Target: RNA-binding protein from Phycisphaerae bacterium, MPNLIDGNNVLHALAEVGPELGRSGLCALLARVADPKDPTCIVFDGPRRGELPEGLAEVGIEAVFCPGRKADGVIIERLQADSAPRRLVVVSTDREIRREAQRRRCQSVTSEQFSRTLMRDLRKAAARKDRREPPEKHQGLADDQTDQWLTYFGLGGDGSD
Starting binder, the first lead: MSKEEKLRKLATEIFFNYISGKISKKVLAKVIKTLLEKFGLEEVAEEVAKAIENGKATQSFFFDLYEEIMSNKKKSVEEIIKELLKKA

Every structure and every binding outcome below comes from a computational prediction; nothing here has been measured in the lab.

## Candidate 1: E67M

Binding of the binder after E67M is predicted to be far worse than that of the current lead. Position 67 is on the binder's helix 4, where E67 forms a salt bridge with the target's R123. M67 cannot do that and rests against the target's M119 instead. The whole binder also settles differently: the binder's E13 and F16 leave the target's P19, and the binder's F15 leaves M119. The likely reason is the lost charge pairing, since methionine offers a positively charged arginine nothing equivalent. The swap is dropped.

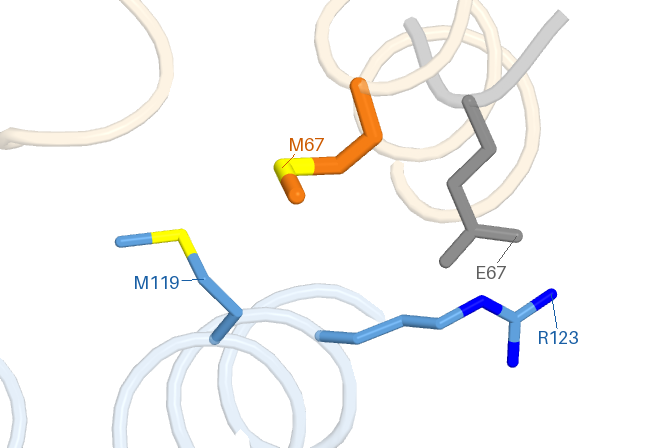
Close-up of E67M, with the old side chain in gray, the new one in orange, and the target's M119 and R123 in blue. The close-ups each come from a single predicted structure, whose polar contacts are dashed; the description keeps to bonds found in a majority of the models.

## Candidate 2: S20I

For the S20I variant, predicted binding probably persists unchanged. S20 lies near the end of the binder's helix 1 and touches the target's L29. The larger I20 reaches L29, G25 and L122, a greasy neighborhood that should suit it. The neighbors pay for this, though: F15 loses the target's M119, N17 loses F153, and I19 trades L29 for L122. Gains and losses may roughly cancel. The lead keeps S20.

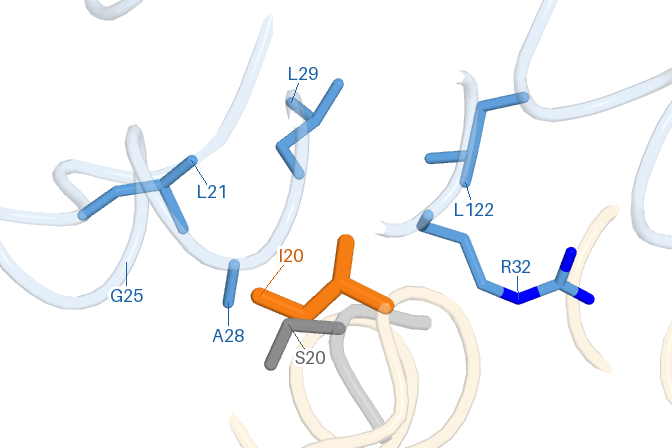
Close-up of S20I beside the target's L21, G25, A28, L29, R32 and L122.

## Candidate 3: S60V

S60V seems to help binding, by the model's estimate, and the gain is a plain one. On helix 4 of the binder, S60 only grazes the target's R123. V60 lies against the target's A126 and A127, and the binder's backbone at this position now hydrogen-bonds to D130. A small, greasy side chain plausibly fits two alanines better than a polar serine does. S60V is carried forward, and the binder with V60 becomes the current lead.

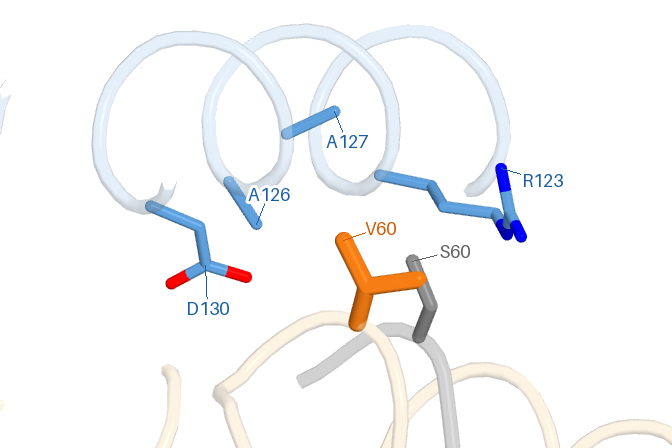
Close-up of S60V with the target's R123, A126, A127 and D130.

## Candidate 4: D64Y

Binding of the binder after D64Y is predicted to be far worse than that of the current lead. D64, one helical turn along from V60, holds the target's R123 in a salt bridge. Y64 finds no steady partner on the target at all. The binder shifts as a whole, and F15 and F16 both come away from the target's M119, while the binder's L65 and I69 move onto it. Tyrosine carries no negative charge to offer R123, which probably accounts for much of the loss. D64 stays.

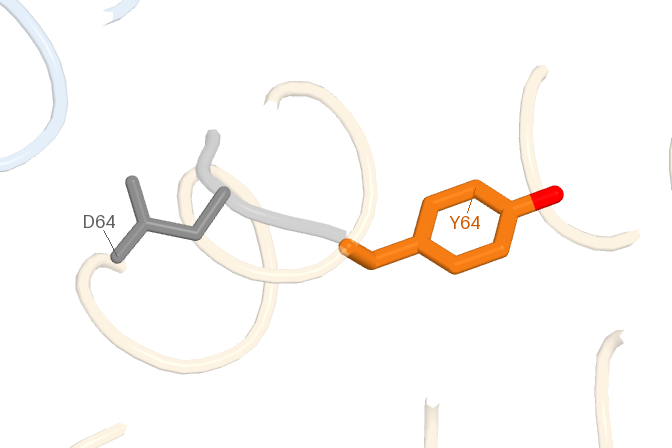
Close-up of D64Y, with the old binder laid onto the new pose and no target residue close enough to be drawn.

## Candidate 5: F16K + T58W

For the F16K + T58W variant, predicted binding probably deteriorates, and by a large margin. In the lead, F16 on helix 1 is buried among the target's V17, L21, L29 and M119, while T58, in the loop before helix 4, hydrogen-bonds to the target's D130. With both swaps made, the model cannot place the binder reliably, so there are no new contacts to read. A charged lysine is a poor match for the greasy pocket that holds F16, but the two swaps come together and the blame cannot be divided. Neither is kept.

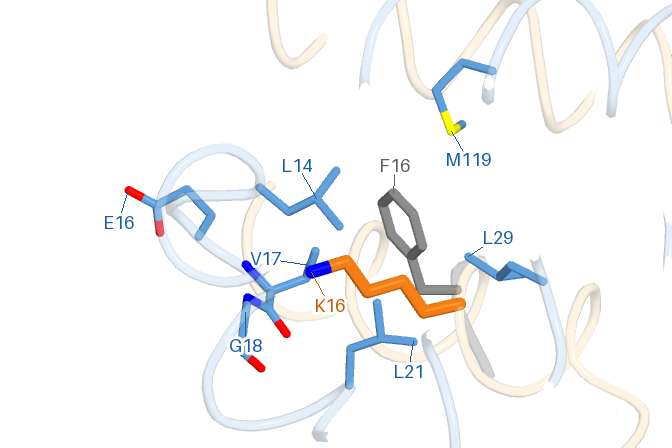
Close-up of F16K, the variant laid onto the earlier design's pose, with the target's L14, E16, V17, G18, L21, L29 and M119.

## Candidate 6: L35F + V60A

L35F + V60A seems to hurt binding, according to the prediction. L35, on helix 2, sits against the target's L155; the bulkier F35 makes only marginal contact there. V60 gives way to A60, which keeps the backbone hydrogen bond to the target's D130 but loses A126 and A127. Both positions therefore give up greasy contact, which fits the result without showing which swap matters more. The lead keeps L35 and V60.

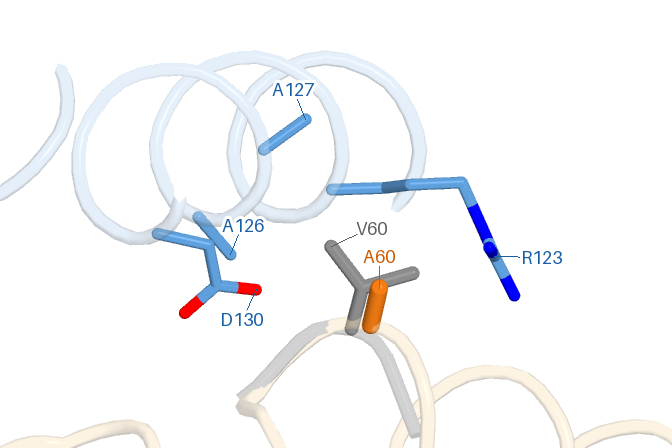
Close-up of V60A with the target's R123, A126, A127 and D130.

## Candidate 7: F16L + V27W

Binding of the binder after F16L + V27W is predicted to be worse than that of the current lead. L16 leaves the target's V17, L21, L29 and M119 and touches the target's L14 and A15 instead. On helix 2, V27 sits against the target's A142 and W149; W27 keeps W149 and swaps A142 for T146. Leucine is greasy but smaller than phenylalanine, so it may fill the F16 pocket less well. The paired swaps leave that open, and both are dropped.

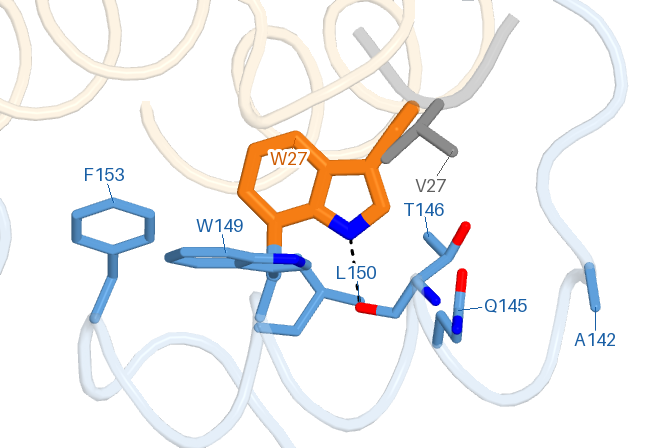
Close-up of V27W with the target's A142, Q145, T146, W149, L150 and F153.

## Candidate 8: V27T + Y66E

For the V27T + Y66E variant, predicted binding probably deteriorates, again by a large margin. T27 has only slight contact with the target's T146 and W149. On helix 4, Y66 leaves the target's M119, and E66 forms a salt bridge with R123. That new bridge does not rescue the design: the binder shifts, F15 loses M119, and Q59 loses its hydrogen bond to the target's R32. Trading an aromatic ring for a charge beside a methionine may be costly, but this pair alone cannot settle it. The lead is unchanged.

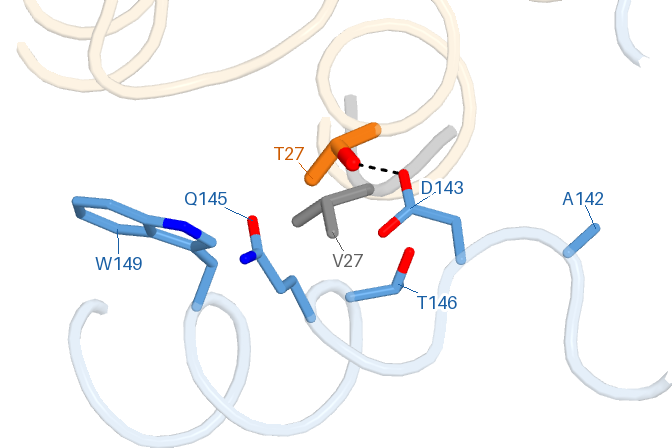
Close-up of V27T with the target's A142, D143, Q145, T146 and W149.

## Candidate 9: T12G + D64R

T12G + D64R seems to hurt binding badly in the model. T12, on helix 1, touches the target's V17, and G12, with no side chain, has little more than a brush with P19. At position 64 the salt bridge to the target's R123 is replaced by R64, a positive charge next to another positive charge. The binder moves, and F15 and F16 both lose M119. Repulsion at R123 is a reasonable suspect, though T12G may contribute. Both swaps are dropped.

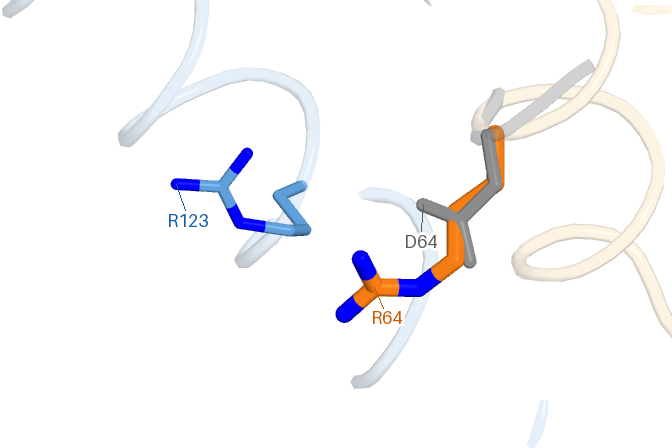
Close-up of D64R, with the old binder laid onto the new pose and the target's R123 shown.

## Candidate 10: V27T

Binding of the binder after V27T is predicted to be on par with that of the current lead. T27 keeps the target's W149 and lets go of A142, and nothing else of note changes. Valine and threonine are close in size, which may be why the swap is tolerated. Because V27T alone costs so little, the large loss seen with V27T + Y66E probably owes more to Y66E, or to the two combined. With no gain, V27 stays in the lead.

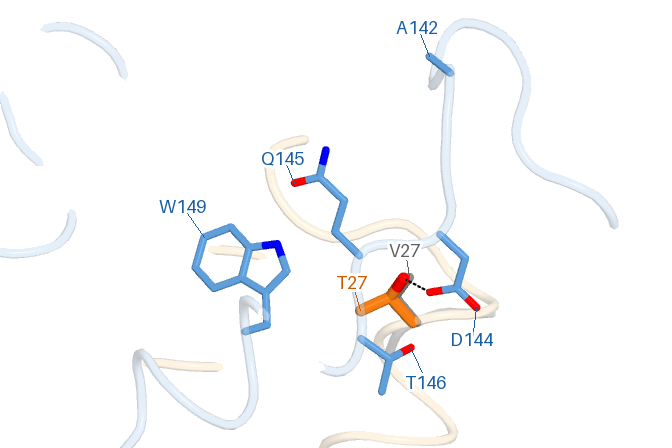
Close-up of V27T on its own, with the target's A142, D144, Q145, T146 and W149.

## Candidate 11: S20G

For the S20G variant, predicted binding probably deteriorates. Glycine removes the small side chain that touches the target's L29, leaving only faint contact with A28 and L29. Elsewhere, the binder's T12 gains the target's P19 while F15 loses M119. The missing side chain is a likely cause. S20 stays.

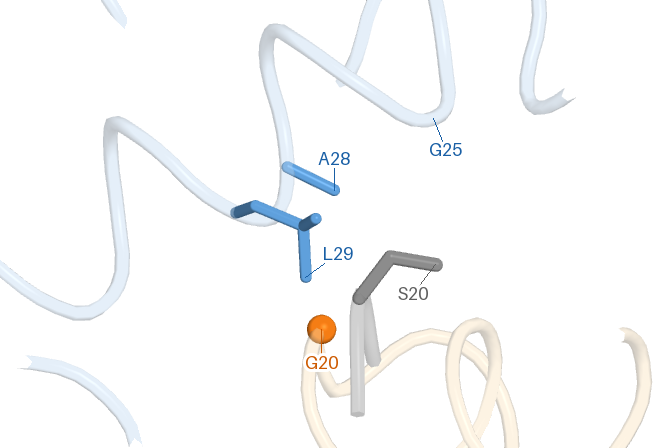
Close-up of S20G with the target's G25, A28 and L29.

## Candidate 12: V60W

V60W seems to hurt binding severely, as predicted. V60 is the residue that lies on the target's A126 and A127, with its backbone hydrogen-bonded to D130. Once tryptophan takes its place, the model finds no dependable placement for the binder, so the contacts cannot explain the result directly. The simplest inference is size: tryptophan may be too large for the space valine fills. V60 remains in the lead.

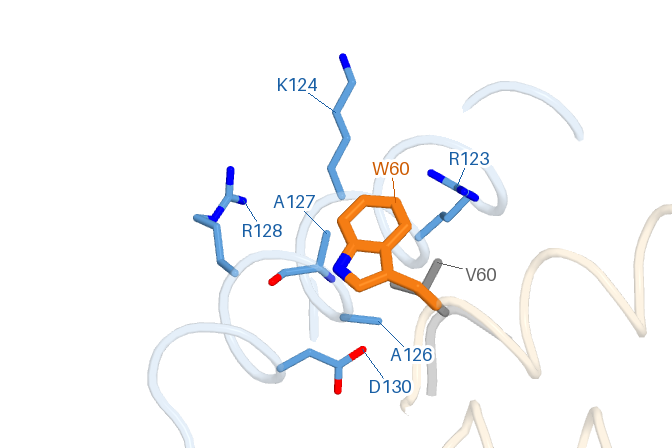
Close-up of V60W, the variant laid onto the earlier design's pose, with the target's R123, K124, A126, A127, R128 and D130.

## Candidate 13: E13M + K26E

Binding of the binder after E13M + K26E is predicted to be better than that of the current lead. E13, on helix 1, lies close to the target's E20, two negative charges side by side, and also touches F153. M13 keeps only E20, now without the charge, and the binder's N17 hydrogen-bonds to E20. K26, at the start of helix 2, gives up its salt bridge with the target's D143, and E26 keeps only the contact with A142. Relief of the repulsion at E20 may explain the gain, but the pair is not separated. Both swaps are carried forward, and the current lead now holds V60, M13 and E26.

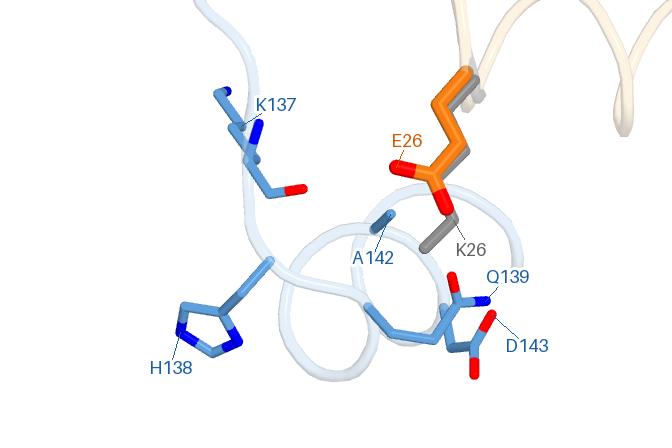
Close-up of K26E with the target's K137, H138, Q139, A142 and D143.

## Candidate 14: K22Y

For the K22Y variant, predicted binding probably deteriorates. K22 sits in the loop between helices 1 and 2, where its side chain hydrogen-bonds to the target's backbone at E20 and L21 and lies along W149. Y22 keeps W149 and adds L21, G25 and a hydrogen bond to S24, so its own contacts look no poorer. The cost appears nearby: M13 leaves the target's E20, and F16 loses L21 and M119. Disturbing F16 may outweigh the local gains. K22 stays.

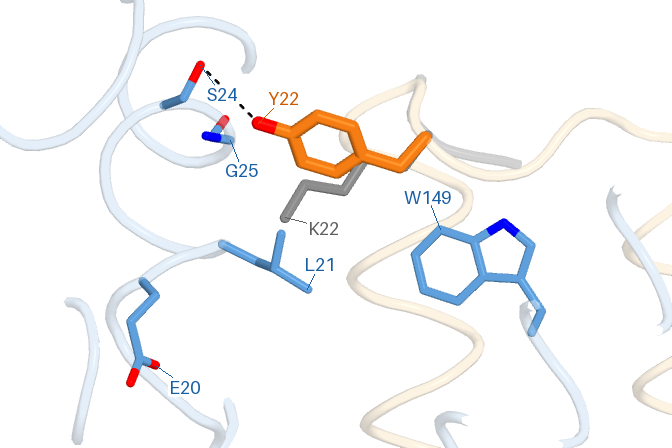
Close-up of K22Y with the target's E20, L21, S24, G25 and W149.

## Candidate 15: K30R

K30R seems not to matter for binding, on the model's reading. On helix 2, K30 forms a salt bridge with the target's D143 and touches T146, and R30 does both as well. The two side chains carry the same positive charge, which fits the flat result. The lead keeps K30.

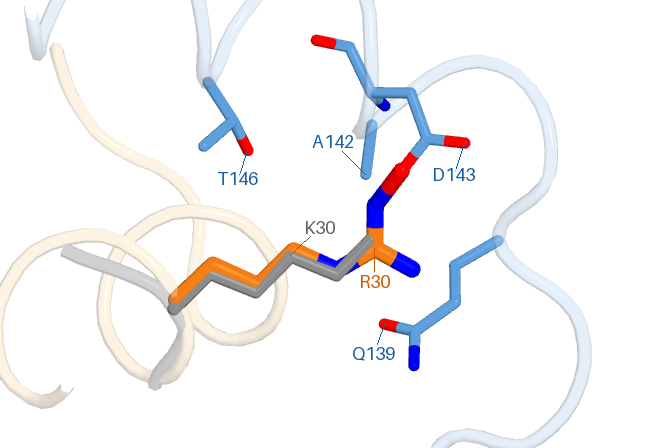
Close-up of K30R with the target's Q139, A142, D143 and T146.

The best design overall is therefore the starting binder with S60V, E13M and K26E, predicted to bind far better than the start: MSKEEKLRKLATMIFFNYISGKISKEVLAKVIKTLLEKFGLEEVAEEVAKAIENGKATQVFFFDLYEEIMSNKKKSVEEIIKELLKKA

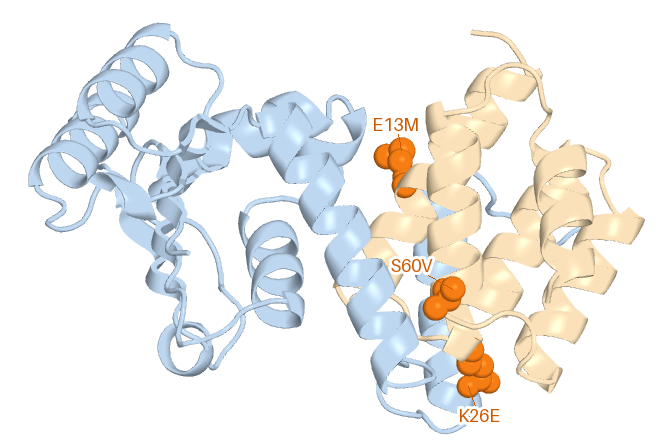
The whole final complex, with the target in pale blue, the binder in pale orange, and the side chains that differ from the start as orange spheres.

## What this target wants from a binder

The predictions favor a large aromatic at position 16, facing the target's V17, L21, L29 and M119. Lysine and leucine there both came with losses, though each had a partner swap.

On helix 4, they favor negative charge facing the target's R123. Losing E67 or D64 alone is very costly, and arginine at 64 fares badly too, in a pair. Y66 against M119 also looks worth keeping, with the doubt its pairing leaves.

Position 60 wants a mid-sized greasy side chain against A126 and A127. Valine beats serine, tryptophan is far too much, and alanine did poorly alongside L35F.

Near the target's E20, it seems wise to avoid another negative charge, though E13M was tried only with K26E. K22 is best left as lysine rather than tyrosine, and position 30 suits a positive charge facing D143, with lysine and arginine predicted about equal.

Positions 20 and 27 are more forgiving. Serine and isoleucine both serve at 20, but glycine does not; valine and threonine both serve at 27.